A phenylalanine on a helix, with a lysine beside it and a leucine a turn away, is the landmark of the surface considered here. It belongs to the target, a MobA-like NTP transferase domain containing protein from Eubacteriales, and the binder is a nanobody (VHH).

Target sequence: MKIEGIILAAGFSSRARTFKMALDFKGKTVIERSVDSMKSCCSKIYVISGYRREIIEEILKGYEDVDVVFNENFKEGMFSSVKAGIKKLRGDKFFLTPGDYPAVKEDTYKALLTLSKDVVIPTFKGKKGHPILMNTPVAREILSSDNYSNLKEFTISKGFSTVEVQDMGILRDIDTIQDYEDLLNLKY

Starting nanobody: QVQLQESGGGLVQAGGSLRLSCAASGYTLRILVAGWYRQAPGKEREFVAAIHQRDKTLYADSVKGRFTISRDNAKNTVYLQMNSLKPEDTAVYYCAANIAAGSEMDFYWGQGTQVTVSS

Structures and outcomes alike are computed rather than measured, with each change in binding reflecting how a structure prediction model rates that variant's interface. Residues are numbered sequentially along each chain, not by an antibody scheme. Each trial makes one replacement in the current lead, the best design up to that point.

Problem 1. What does H52→L, in the nanobody's CDR2, do to the starting design?

Solution. Predicted affinity rises sharply, and this variant becomes the current lead. With histidine, the nanobody cannot be placed on the target with confidence. With leucine, position 52 lightly brushes target A22 and T29. So little contact does not explain so large a gain, but a compact nonpolar side chain may fit here better than a polar ring, letting the surrounding surfaces meet.

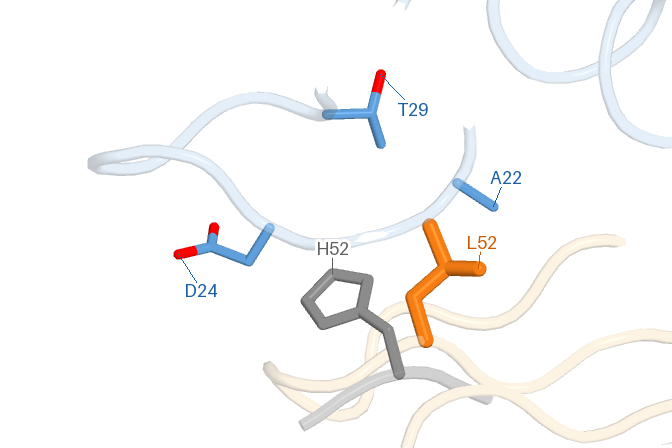
H52→L, with the old side chain in gray, the new one in orange, and target A22, D24 and T29 in blue. Dashes in these pictures mark polar contacts in a single prediction; the discussion ignores those that don't recur across predictions.

Problem 2. How does the lead respond to F107→K in CDR3?

Solution. The replacement is predicted to weaken binding, so F107 stays. The phenylalanine rests against target F19 and R52. Lysine keeps both neighbors and adds target A16, while binder Y37 and A96 also meet F19. However, it brings a positive charge close to R52, and that repulsion, along with the loss of the ring, probably outweighs the added contact.

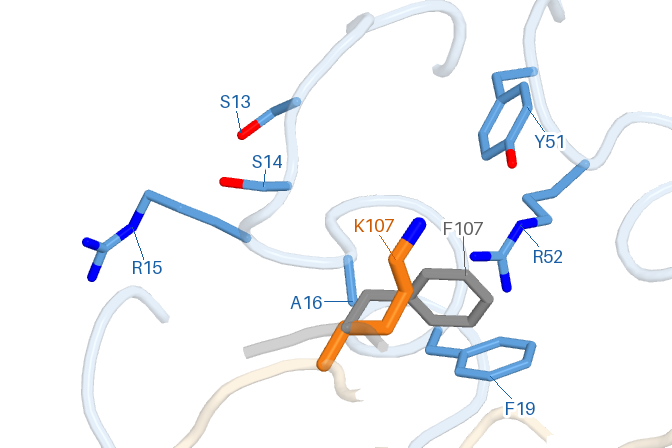
F107→K among target residues including R15, A16, F19 and R52.

Problem 3. L52→F puts an aromatic ring into CDR2. How does it compare with leucine?

Solution. This variant is a far poorer predicted binder, and L52 is kept. Where leucine grazes target A22 and T29, phenylalanine presses against target I55 and I59. Binder F47 loses its contact with I55, and binder W109 gains a hydrogen bond to target Y51. These changes elsewhere suggest that the larger side chain shifts how the nanobody sits.

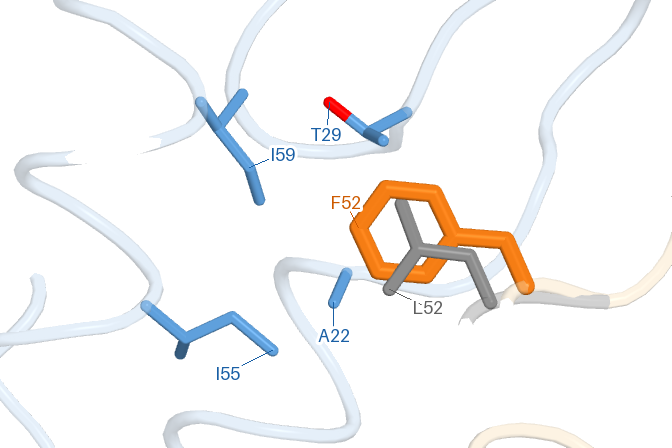
L52→F beside target A22, T29, I55 and I59.

Problem 4. What follows from K56→R, which exchanges one positive side chain for another in CDR2?

Solution. Predicted affinity rises, and R56 is carried forward. Lysine has no stable partner, whereas arginine forms a salt bridge with target E32 and a hydrogen bond to the backbone of target I59. Its longer reach and broad guanidinium group plausibly make these possible. Elsewhere, binder Y37 gains contact with target F19, and binder F47 loses it with target I55.

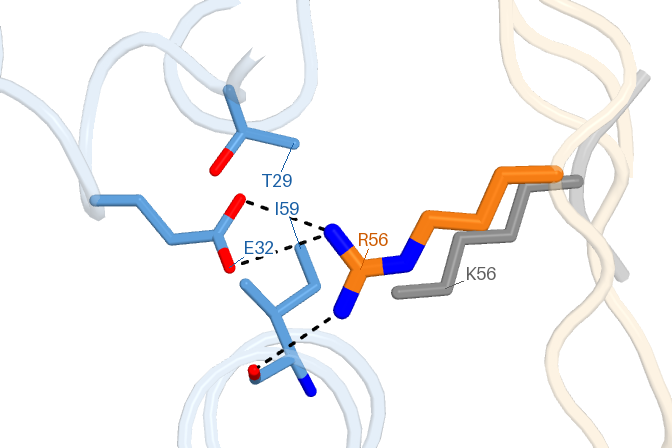
K56→R with target T29, E32 and I59.

Problem 5. E104→R reverses a charge in CDR3. What is the effect?

Solution. Predicted binding is about the same, and the lead keeps E104. Either side chain only skims target I177, a nonpolar residue that offers no charge to pair with. Binder M105 gains contact with target Y180, without evident benefit.

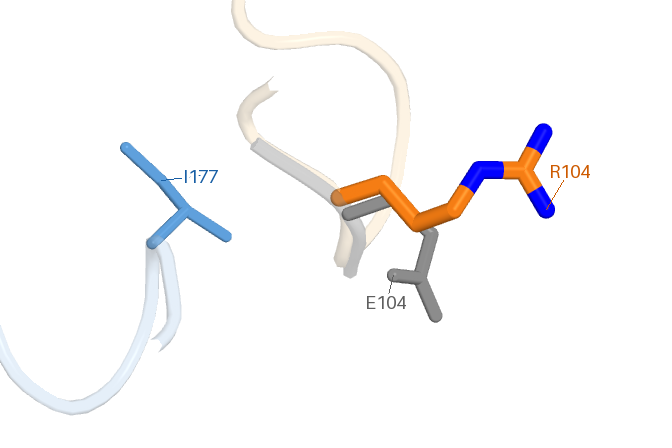
E104→R near target I177.

Problem 6. How does a branched, nonpolar side chain fare in CDR2 with R56→I?

Solution. It is predicted to impair binding, so arginine remains. The salt bridge to target E32 and the hydrogen bond to the target's I59 backbone both disappear, and isoleucine finds no lasting contact in their place. It is probably too short for this gap, and it has no polar group to offer.

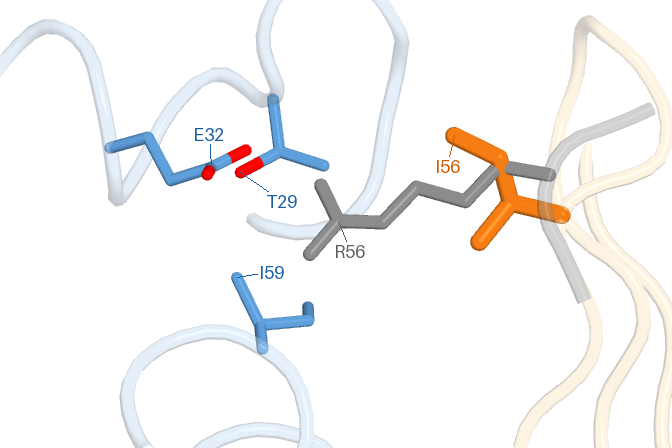
R56→I with target T29, E32 and I59.

Problem 7. A97→L enlarges a residue at the base of CDR3. Does the prediction move?

Solution. Predicted affinity is essentially unchanged, and A97 is retained. Alanine makes only glancing contact with target F19, and leucine has no consistent contact with the target. The added carbons apparently do not go into the interface.

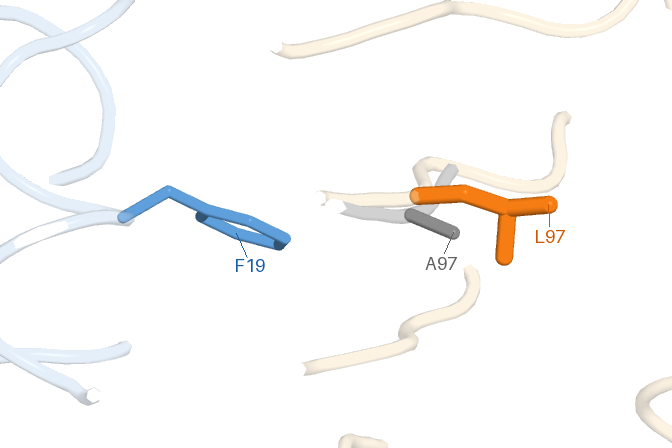
A97→L near target F19.

Problem 8. What happens with Q53→Y in CDR2?

Solution. The variant is inferior by the score and is set aside. Glutamine lies against target L23 and D24, hydrogen bonding to the D24 backbone and to target Y180. Tyrosine lies along target D24, G27 and K28 and bonds to the G27 backbone instead. Next door, binder R54 loses its salt bridge with D24 and its packing against D24 and G27. The ring thus seems to give up glutamine's bonds while crowding a useful neighbor. New contacts of binder F47 and L52 with target I55 and I59, respectively, do not make up the loss.

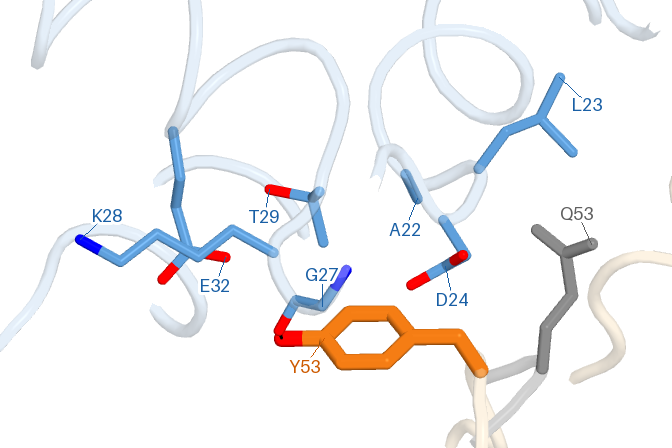
Q53→Y among target residues including L23, D24, G27 and K28.

Problem 9. Where does R56→L, in CDR2, rank against the current lead?

Solution. Predicted affinity falls steeply, and R56 stays. Like isoleucine, leucine forfeits the bonds to target E32 and the I59 backbone and gains no stable partner. Binder L58 also loses contact with target I59, although binder F47 regains target I55. The loss at L58 may contribute to the larger drop, but the contacts do not settle why two such similar side chains differ.

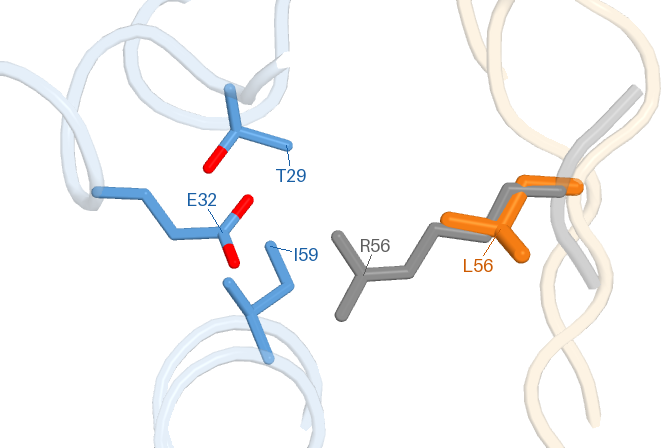
R56→L with target T29, E32 and I59.

Problem 10. F107→H exchanges one ring for another in CDR3. What results?

Solution. The two are about level as predicted binders, so the lead keeps F107. Histidine preserves the contact with target F19 and adds a hydrogen bond to target R52. Binder Y37 also bonds to R52, and binder F47 meets target I55. Set beside the lysine result, this suggests that a flat, largely uncharged ring suits the position, with the extra hydrogen bonds bringing no net gain.

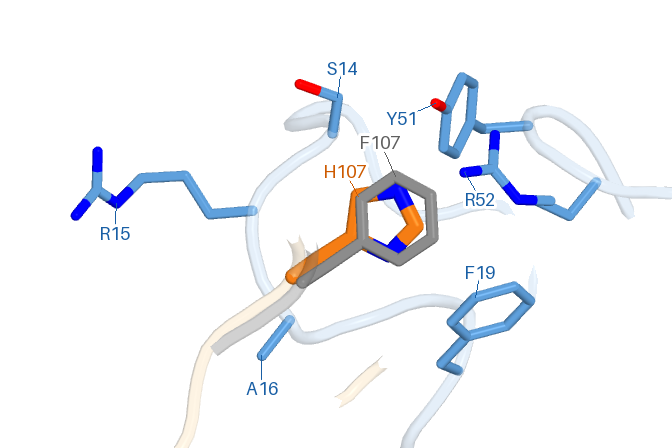
F107→H among target residues including R15, A16, F19 and R52.

Problem 11. Q53→N shortens a CDR2 amide by one carbon. How does the variant do?

Solution. It is a poorer predicted binder, and Q53 is kept. Asparagine still touches target D24 and bonds to its backbone, but loses the contact with target L23 and the hydrogen bond to target Y180. Binder F47 regains target I55 without offsetting this. Since tyrosine also loses L23 and Y180, glutamine appears to have the length and shape to span these partners.

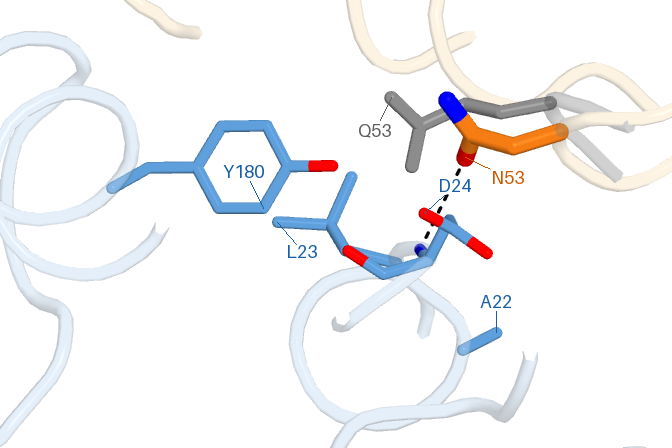
Q53→N with target A22, L23, D24 and Y180.

Problem 12. What does Y59→R, at the end of CDR2, do?

Solution. It makes no clear difference to predicted binding, and Y59 remains. Tyrosine and arginine alike sit at the edge of contact with target E58, and no salt bridge forms despite arginine's opposite charge. Binder F47 picks up target I55, to no apparent effect.

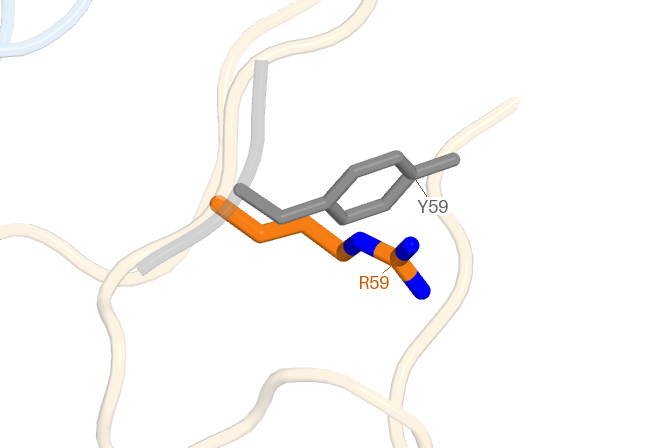
Y59→R, with no target residue close enough to be drawn.

Problem 13. And what of Y59→K at the same position?

Solution. Predicted affinity holds roughly steady, leaving the lead as it is. Lysine, like tyrosine, only grazes target E58, and binder F47 again meets target I55. Position 59 probably lies too far out for a positive charge to pair usefully.

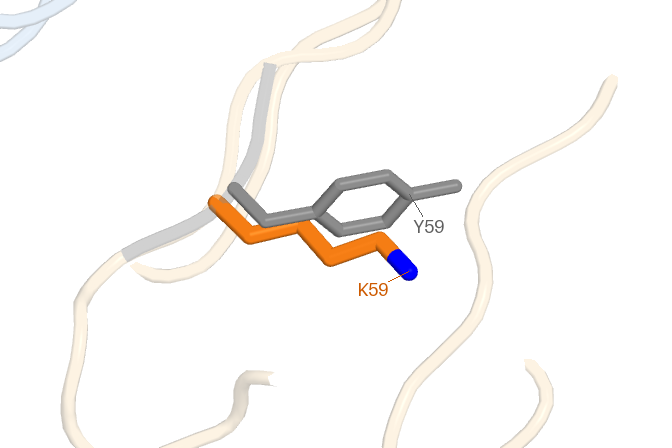
Y59→K, with no target residue within drawing distance.

Problem 14. L52→M gives CDR2 a longer, unbranched side chain. How does it rank?

Solution. The replacement is predicted to weaken binding, so leucine stays. Methionine settles against target T29 and I59, making fuller contact than leucine does with target A22 and T29. Both methionine and phenylalanine reach I59 and both rank lower, which suggests that this space suits a compact side chain. Methionine's flexibility may carry a further cost.

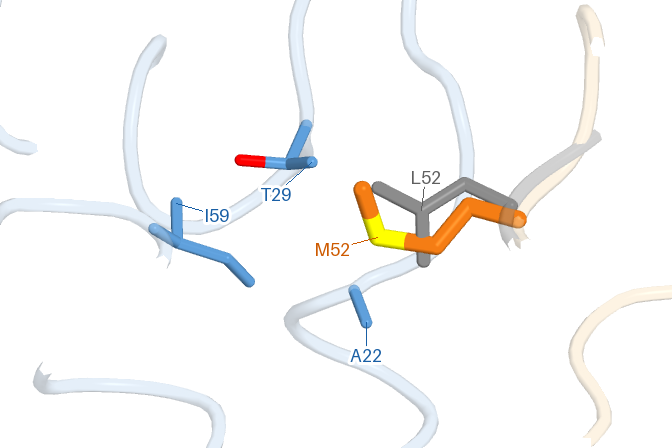
L52→M beside target A22, T29 and I59.

Problem 15. N98→L exchanges an amide for a hydrocarbon of similar size in CDR3. What is the outcome?

Solution. It is predicted to strengthen binding, and the variant becomes the current lead. Asparagine contacts only target F19, while leucine nestles against F19, K20 and L23. The ring, the lysine's carbon chain and the target leucine form a greasy patch, which likely favors a nonpolar partner over an amide that must shed water. The framework adjusts as well: binder Y37 leaves target R52 to touch and hydrogen bond with target E54, and binder E46 meets target R53. Binder R56 loses its bond to the target's I59 backbone but keeps its salt bridge.

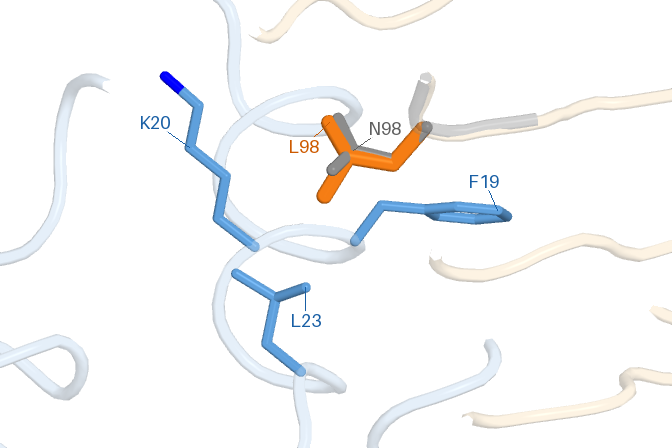
N98→L with target F19, K20 and L23.

Problem 16. With L98 in place, how does Y59→K in CDR2 fare?

Solution. It is neither superior nor inferior by the score, and Y59 is retained. Both side chains make only marginal contact with target E58, so the change in CDR3 does not appear to draw this position into the interface.

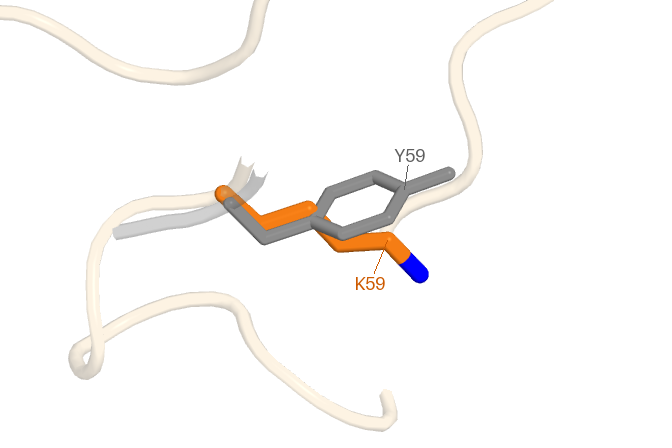
Y59→K, with no target residue near enough to appear.

Problem 17. What does A97→L do now that its CDR3 neighbor is leucine?

Solution. Predicted binding stays much as it is, and the lead keeps A97. Leucine brushes target F19 this time, but only lightly, as alanine does. Adjacent side chains often point in different directions, which may be why leucine helps at 98 and not at 97.

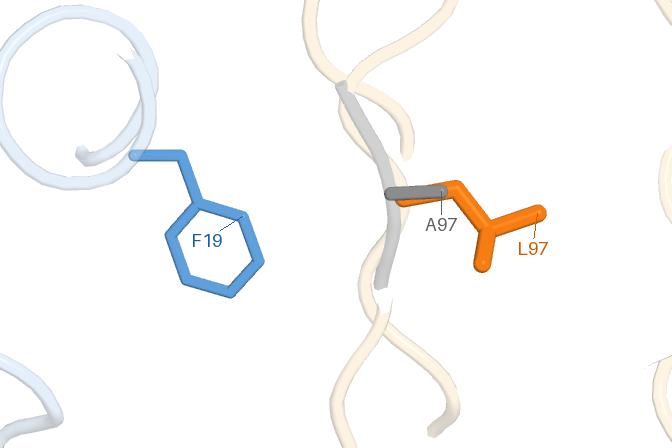
A97→L beside target F19.

Problem 18. How does Y59→R in CDR2 compare with the lead carrying L98?

Solution. The two have about equal predicted affinity, so Y59 stays. Arginine, like tyrosine, scarcely reaches target E58. An opposite charge in the vicinity seems to offer little unless the geometry lets a pair form.

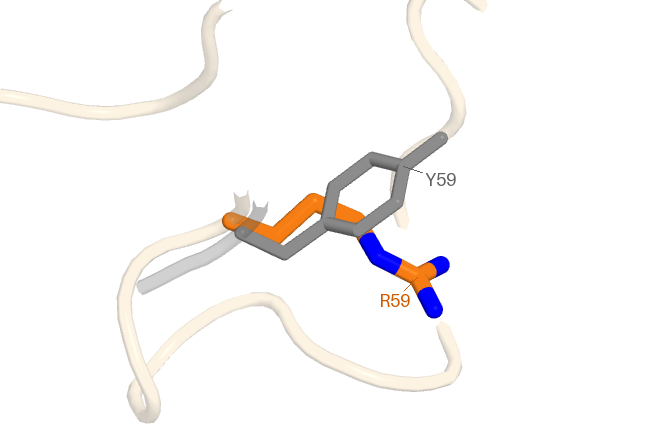
Y59→R, with no target residue close enough to show.

The best design overall is the one from trial 15. It carries H52→L, K56→R and N98→L, has a confidently modelled interface, and is a far better predicted binder than the start.

Final nanobody: QVQLQESGGGLVQAGGSLRLSCAASGYTLRILVAGWYRQAPGKEREFVAAILQRDRTLYADSVKGRFTISRDNAKNTVYLQMNSLKPEDTAVYYCAALIAAGSEMDFYWGQGTQVTVSS

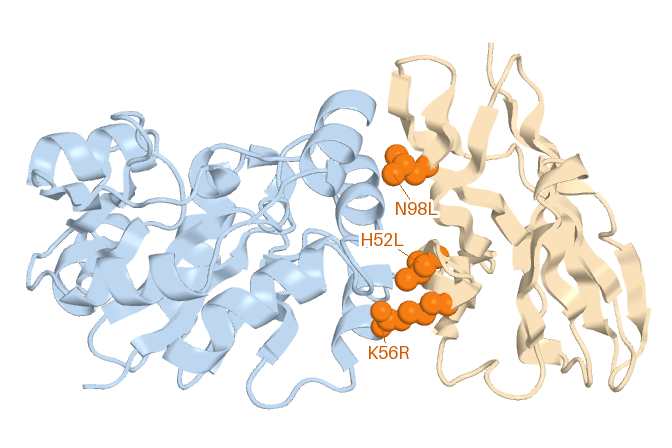
The whole final complex, with the target in pale blue, the binder in pale orange, and the side chains that differ from the start as orange spheres.

The predictions favor a binder that covers the target's F19 and L23 patch with nonpolar side chains. Binder L32, V33, A96, L98, M105 and F107 share this job, with leucine preferred to asparagine at 98 and a ring, phenylalanine or histidine, suiting 107. Binder F47, A50 and L58 cover a second patch around target I55 and I59, though no trial replaces them. Binder position 52 does best with compact, nonpolar leucine, even though its contacts are light.

Around these patches, the predictions favor polar side chains with the reach to meet a specific partner: arginine at binder 56 for target E32, and glutamine at binder 53 for the target's D24 backbone and Y180. The final model also pairs binder R30, E46, R54 and D61 with target E181, R53, D24 and K61, respectively, although the worth of these salt bridges is untested. The replacements tried at binder 59, 97 and 104 make little difference. The choices to avoid, by these predictions, are histidine, methionine or phenylalanine at 52, asparagine or tyrosine at 53, aliphatic side chains at 56, and lysine at 107, where its charge sits beside target R52.